Interviewer: How does a helical binder grip a site made largely of strands, where greasy side chains lie among charged ones and backbone groups need hydrogen-bond partners? The target is the chemotaxis protein CheW from a Desulfobacteraceae bacterium.

Target sequence: MNQKAFLIFSIDDLLYALSVMDVKHIIRSVAITPLSDAPDLMTGILNMGGSFIPVIDIRRQFNLSPKALQVSDRFIIADACGYTIAFIADTIEGVVELSREPLFGDLLPADIVSSTLFPDIEKFIVGVSQFNNRTVLIYDINTLFPEEEIRLATEALTTNQIEEPA

The starting design, a 71-residue minibinder: SEEEPEARVIRLAAERKYPESGGKPEDPEAFVEEAAEEILREVGHLLPSSPEVAKRKIKETLREVIREYGQ

Co-folded model of the target and the binder:
Amino acid sequence: MNQKAFLIFSIDDLLYALSVMDVKHIIRSVAITPLSDAPDLMTGILNMGGSFIPVIDIRRQFNLSPKALQVSDRFIIADACGYTIAFIADTIEGVVELSREPLFGDLLPADIVSSTLFPDIEKFIVGVSQFNNRTVLIYDINTLFPEEEIRLATEALTTNQIEEPA
Amino acid sequence: SEEEPEARVIRLAAERKYPESGGKPEDPEAFVEEAAEEILREVGHLLPSSPEVAKRKIKETLREVIREYGQ
Repeated sequence: MNQKAFLIFSIDDLLYALSVMDVKHIIRSVAITPLSDAPDLMTGILNMGGSFIPVIDIRRQFNLSPKALQVSDRFIIADACGYTIAFIADTIEGVVELSREPLFGDLLPADIVSSTLFPDIEKFIVGVSQFNNRTVLIYDINTLFPEEEIRLATEALTTNQIEEPA
Repeated sequence: SEEEPEARVIRLAAERKYPESGGKPEDPEAFVEEAAEEILREVGHLLPSSPEVAKRKIKETLREVIREYGQ
């Protein structure tokens, strides 16, 4: 199998990519259950066939404006830092081959990314590529979110779900 | 082995094709036939299996997705 296969998704008209090996599932938009006292990056929980998965607020991580969940949104279920998490994308563009070459800076030079447009986004990019003449920002899911926040979100689910029947 | 990456590509492609409404397709086998042709066109070049074998794997995966998400 080609290790260059990536899942392409969009948030606010920007394209992002994760290795397919880090993505477990793509599911339709479903209601998120809020959790009181949730960690800052946690939107709530998702029930996937009896398994509860923390939903991490990727928009807040990227300093993007909040957006209400829409029927066309998709949840991406991924393994991050040894934990299963979910986050929301606006669209899933497809599974494609992307080059893993050191991204020559001409596609998305550091000085362009370091402008004030998306200041926190550049910290986690491991490469850039193109898909249909649009720039795609390639991420490593294990560095995209603060590991401490993922751990706390996952531990809150395990502890609280066991003790509080609905 | 190359089977785990192939299975992952097929699974994600299948899940992407599942209807946004999340409801069970009215005619599941018609959905499987149409979606399998589309998926093979989109990702077939990423798969080590022959097109005939890949299409069978895609159809099996689509049926699995329907069973899991159509409930």

Designer: It needs to cover the nonpolar patches while satisfying the polar groups between them, and here its first helix makes most of the contacts. All the structures and binding effects we discuss are predictions, not measurements.

Interviewer: Does p.Pro5Asn, early in that helix, make the binder less effective?

Designer: Yes, it is predicted to bind less well. Both residues rest against target Met21, but a polar amide is probably a poorer partner for methionine than proline's nonpolar ring.

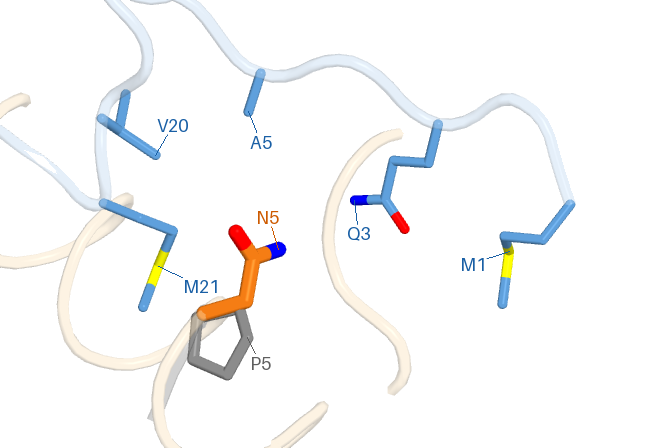
The p.Pro5Asn edit near target Ala5, Val20 and Met21, with the old side chain gray, the new one orange and target residues blue. Each close-up shows one of several predicted models, with close polar atoms joined by dashes; some don't hold up in repeat predictions, and the text doesn't count them.

Interviewer: Does p.Leu47Lys, in a binder loop, strengthen or weaken the complex?

Designer: It weakens the modelled complex greatly. Neither residue holds a lasting target contact. Elsewhere, binder Arg11 and His45 gain hydrogen bonds while Arg8 loses hold of target Val20. Leucine may support the binder's own fold, but the contacts leave that unsettled.

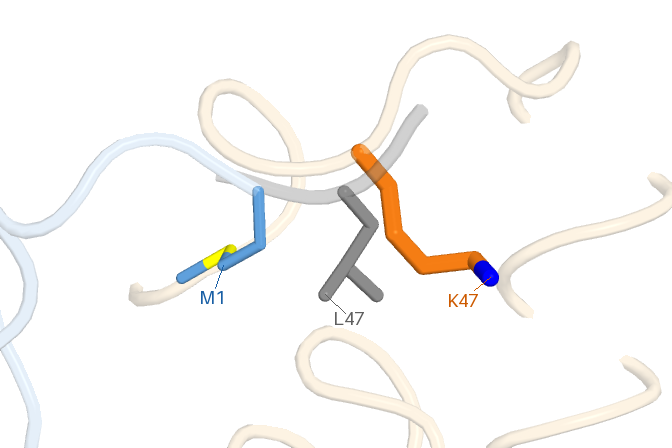
The p.Leu47Lys edit, with target Met1.

Interviewer: Is p.Glu4Arg, in the first helix, predicted to bind more strongly?

Designer: No, it appears to bind more weakly. Glu4 lies against target Met21, which arginine only grazes, although binder Arg8 gains contact with target Val23. Poorer cover of Met21 may contribute.

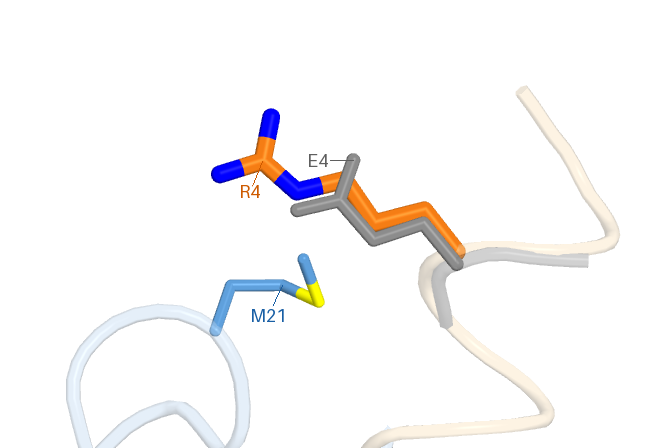
The p.Glu4Arg edit beside target Met21.

Interviewer: Does p.Arg16Ile, further along that helix, make binding less effective?

Designer: No, more effective in the prediction, and it becomes the best design so far. Arginine hydrogen-bonds to the backbone of target Ile92 and Glu93. Isoleucine gives up those bonds, keeps contact with Ile92 and Gly94, and adds Ile26. This patch seems to prefer a compact hydrocarbon to a long, charged chain.

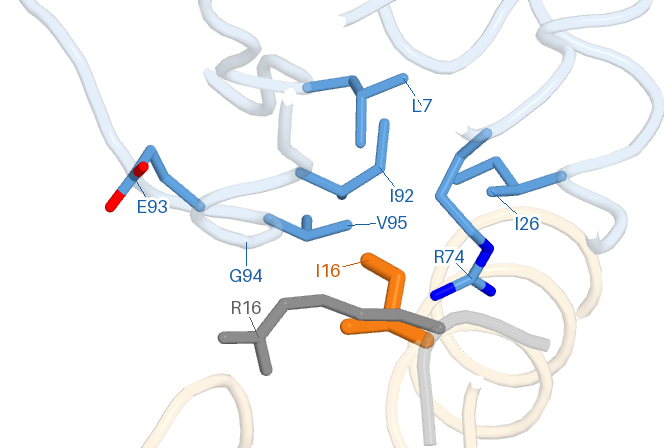
The p.Arg16Ile edit among target Ile26, Ile92, Glu93 and Gly94.

Interviewer: What does p.Leu12Phe, in the middle of the helix, do to the complex?

Designer: It is predicted to weaken it severely. Leucine nestles among target Val20, Val23, His25 and Ile26, whereas the phenylalanine variant cannot be placed reliably. I infer that a rigid ring is too bulky here.

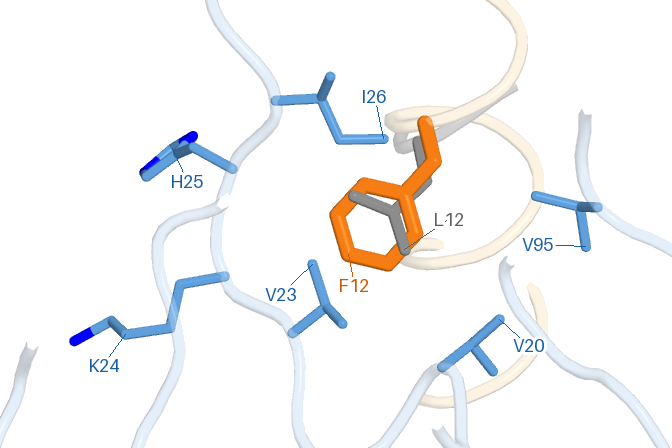
The p.Leu12Phe edit near target Val20, Val23, His25 and Ile26.

Interviewer: Should p.Tyr69Arg, in the third helix, bind more strongly?

Designer: No, it appears to bind far more weakly. In the best design so far, tyrosine only brushes target Ile26 and Ile27. Arginine touches Ile27 and hydrogen-bonds to the Ile26 backbone, but placing a charge beside these greasy residues may cost more than the bond returns.

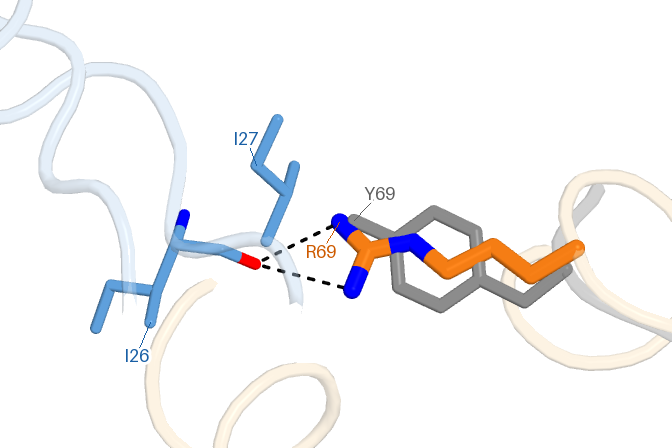
The p.Tyr69Arg edit beside target Ile26 and Ile27.

Interviewer: Is the binder less effective with p.Leu12Phe plus p.Leu46Asn in the second helix?

Designer: Yes, far less, by prediction. Leu12 normally fills its nonpolar hollow and Leu46 leans on target Glu97, but this variant has no dependable binding arrangement. Phe12 fares badly alone, so we learn little about Asn46.

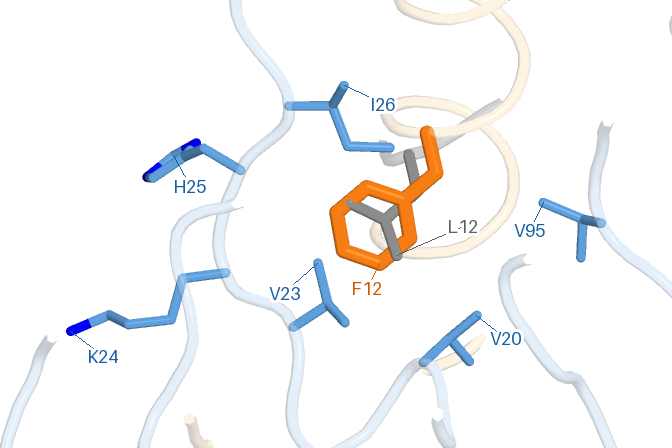
The p.Leu12Phe edit in the paired variant, near target Val20, Val23, His25 and Ile26.

Interviewer: Do p.Pro5Phe and p.Arg11Leu, both in the first helix, strengthen or weaken the complex?

Designer: They strengthen the computed complex, and both are carried forward. Where proline meets only target Met21, phenylalanine also covers Ala5 and Val20. Position 11 stays marginal: arginine skims target His25, and leucine skims Lys24 and His25. Broader nonpolar cover is a plausible cause, but neither edit is tested alone.

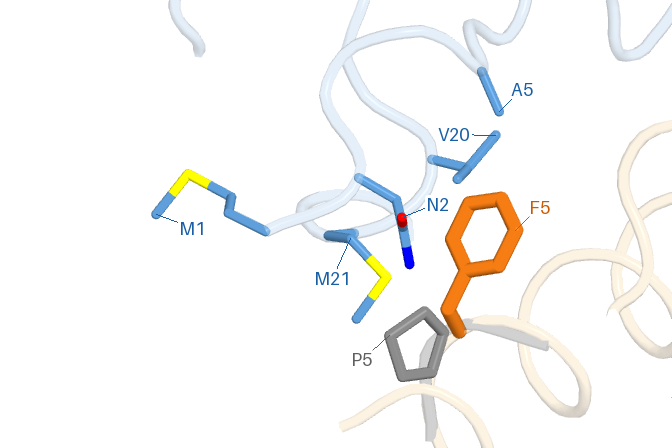
The p.Pro5Phe edit near target Ala5, Val20 and Met21.

Interviewer: Is p.Pro19Asn, late in the first helix, predicted to bind more strongly?

Designer: Yes, it appears to, making it the best design so far. Proline has no persistent target contact. Asparagine hydrogen-bonds to the target's Ile26 backbone and lies against Ile27, Arg28 and Arg74, while its own backbone bonds to both arginines. Binder Tyr18 also gains a backbone bond to Arg28. Removing proline's constraint may let this stretch settle against the target.

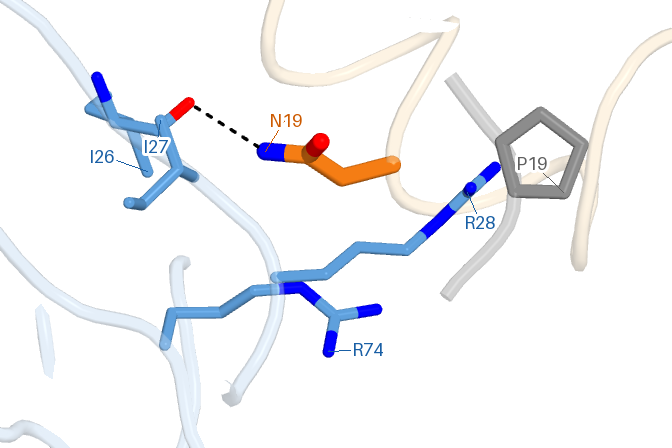
The p.Pro19Asn edit among target Ile26, Ile27, Arg28 and Arg74.

Interviewer: Do p.Ser21Asn, at that helix's end, and p.Leu46His make the binder less effective?

Designer: Yes, the predicted loss is large. Histidine keeps leucine's contact with target Glu97 and adds a hydrogen bond. However, Asn21 loses serine's bond to target Arg28, and the backbones of binder Tyr18 and Asn19 lose theirs too. This trial cannot apportion the blame.

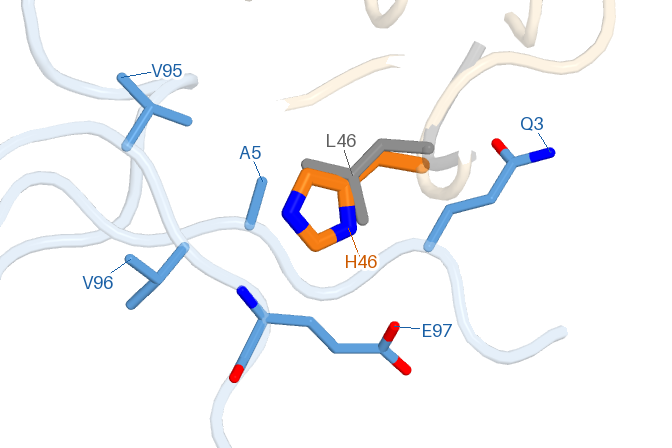
The p.Leu46His edit near target Val95, Val96 and Glu97.

Interviewer: Do p.Ala13Pro and p.Glu15Arg, in the first helix, strengthen or weaken things?

Designer: They weaken predicted binding sharply. Proline presses closer to target Val95 than alanine does. Arginine keeps glutamate's hydrogen bond to target His25 but loses the one to the Ile26 backbone. Binder Leu12 and Asn19 also shed contacts. A proline-distorted helix, the charge reversal or both could be responsible.

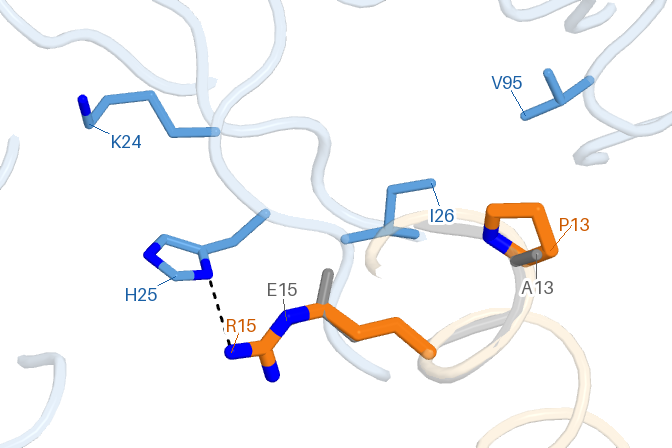
The p.Glu15Arg and p.Ala13Pro edits near target His25, Ile26 and Val95.

Interviewer: Is p.Glu4Arg with p.Ser21Asn expected to bind more strongly?

Designer: No, it appears comparable, and neither is kept. Arg4 drifts from target Met21. The bonds from binder positions 18, 19 and 21 to target Arg28 disappear, while Gly22 gains one. Asn21 is thus tolerable here, which casts suspicion on His46 in the earlier pair without proving it.

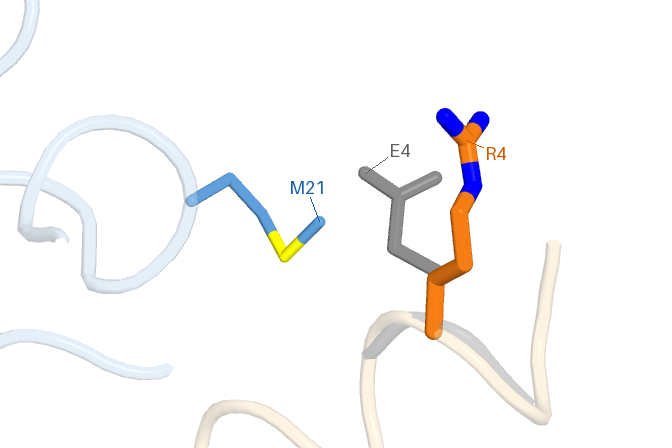
The p.Glu4Arg edit in the paired variant, beside target Met21.

Interviewer: Does p.Tyr69Gly make the binder less effective?

Designer: No, it is about equally effective in the prediction, so tyrosine stays. Its ring now rests on target Ile27, and glycine gives up that contact at little cost. The earlier arginine probably suffers from what it introduces, rather than from the missing ring.

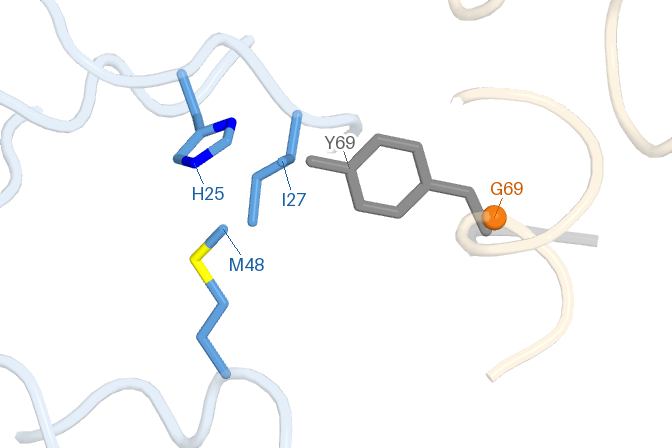
The p.Tyr69Gly edit near target His25, Ile27 and Met48.

Interviewer: Do p.Asn19Phe and p.Leu46Val strengthen or weaken the complex?

Designer: Neither, as modelled, and they are not kept. Phenylalanine loses asparagine's bonds to target Ile26 and Arg28, but lies against Ile26, Ile27 and Arg28 and retains the backbone bond to Arg74. Valine, like leucine, touches Glu97. Packing may substitute for hydrogen bonding at position 19, unless the edits offset each other.

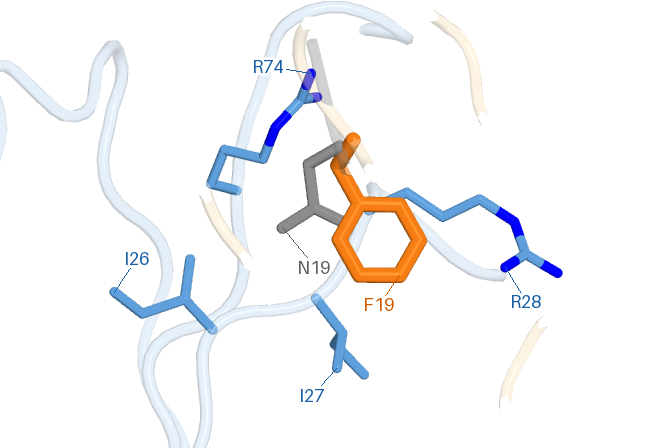
The p.Asn19Phe edit among target Ile26, Ile27, Arg28 and Arg74.

Interviewer: Is p.Glu4Arg alone, on the best design so far, predicted to bind more strongly?

Designer: No, it appears comparable, so glutamate remains. This time arginine preserves the contact with target Met21. Its earlier penalty may depend on the surroundings, which now include Phe5 next door.

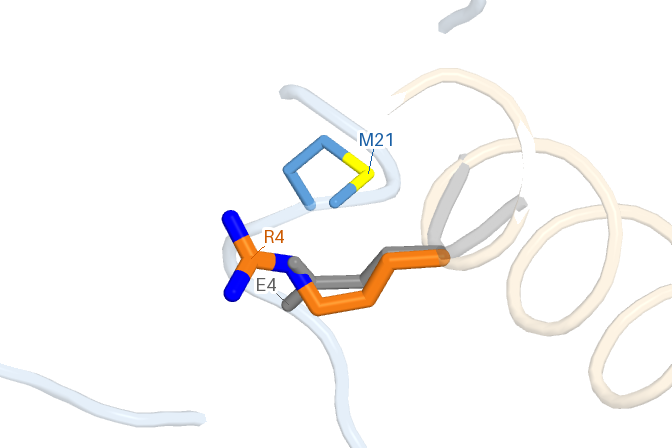
The p.Glu4Arg edit on its own, beside target Met21.

Interviewer: Does p.Val9Ile, in the first helix, reduce the binder's effectiveness?

Designer: No, predicted binding is much the same, and valine stays. It lightly touches target Ala5, Val20 and Val95, while the larger isoleucine sits firmly on Ala5 and Val95. Binder Tyr18 and Asn19 lose their backbone bonds to target Arg28, perhaps cancelling any gain.

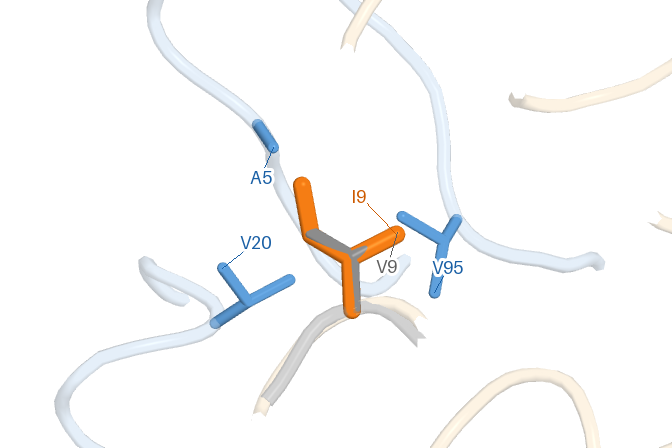
The p.Val9Ile edit near target Ala5, Val20 and Val95.

Interviewer: Does p.Glu15Ser strengthen or weaken the complex?

Designer: It weakens it in the prediction. Glutamate hydrogen-bonds to target His25 and the Ile26 backbone. Serine seems too short to do so and merely brushes Ile26. A new bond from binder Tyr69 to His25 apparently fails to compensate.

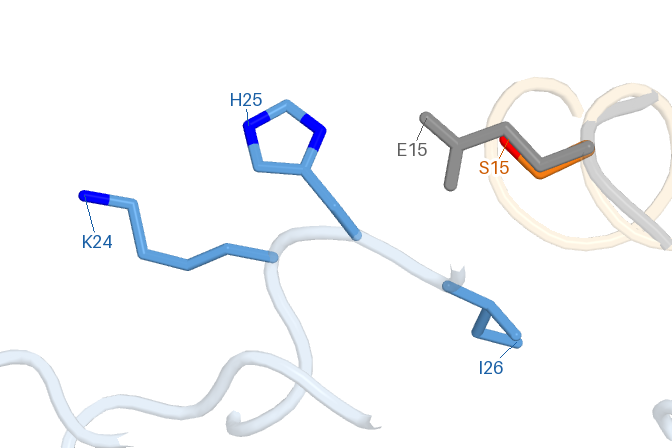
The p.Glu15Ser edit near target Lys24, His25 and Ile26.

Interviewer: Are p.Arg8Tyr and p.Tyr18Asp, both in the first helix, expected to give stronger binding?

Designer: No, binding appears far weaker, with no trustworthy placement on the target. Arg8 normally lies on target Val20 and Met21 and bonds to the backbone of Met21 and Val23, despite the like charge of nearby Lys24. Tyr18 lies against target Arg28 and bonds to it through its backbone. Either replacement could be the problem.

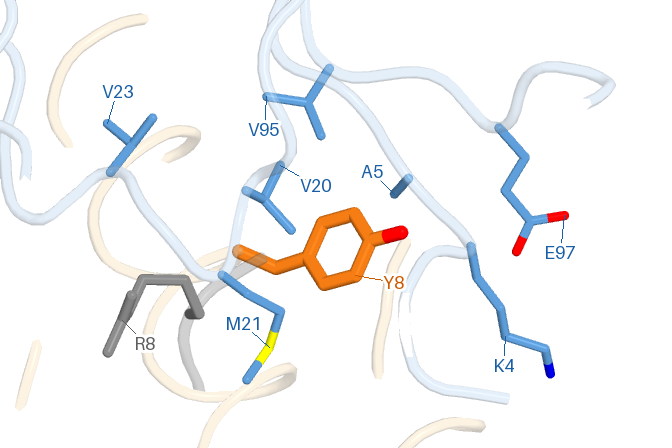
The p.Arg8Tyr edit near target Val20, Met21 and Val23.

Interviewer: Which design comes out best overall?

Designer: The one carrying p.Pro5Phe, p.Arg11Leu, p.Arg16Ile and p.Pro19Asn. It is predicted to bind far better than the starting design, with a confidently modelled interface.

Final sequence: SEEEFEARVILLAAEIKYNESGGKPEDPEAFVEEAAEEILREVGHLLPSSPEVAKRKIKETLREVIREYGQ

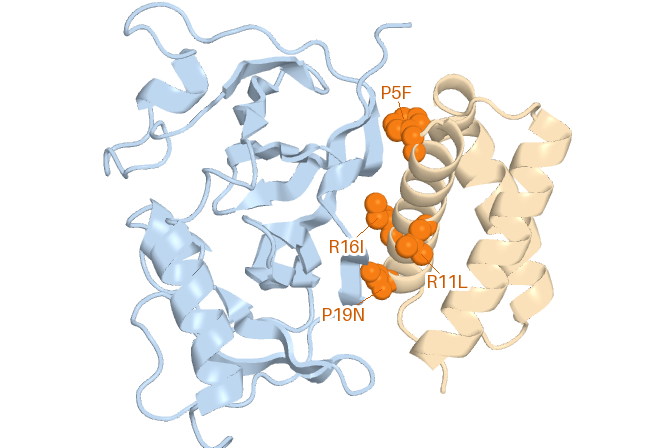
The whole final complex, with the target pale blue, the binder pale orange and side chains that differ from the start as orange spheres.

Interviewer: So what does this target want from a binder?

Designer: The predictions favor a helix with well-fitted nonpolar side chains: Leu12 among target Val20, Val23, His25 and Ile26, and Ile16 against Ile26, Ile92 and Gly94. Phe5 covers target Val20 and Met21, though it shares its credit with Leu11.

They also favor keeping long polar side chains that reach the target's backbone, namely Glu15 and, on less direct evidence, Arg8. Position 19, beside target Arg28 and Arg74, does better with asparagine than proline, and may accept phenylalanine. Positions 4, 9 and 69 allow some variation.

The predictions argue against phenylalanine at 12, asparagine at 5, serine at 15, lysine at 47 and arginine at 69, and suggest caution with proline in mid-helix. An extra hydrogen bond does not by itself promise better predicted binding.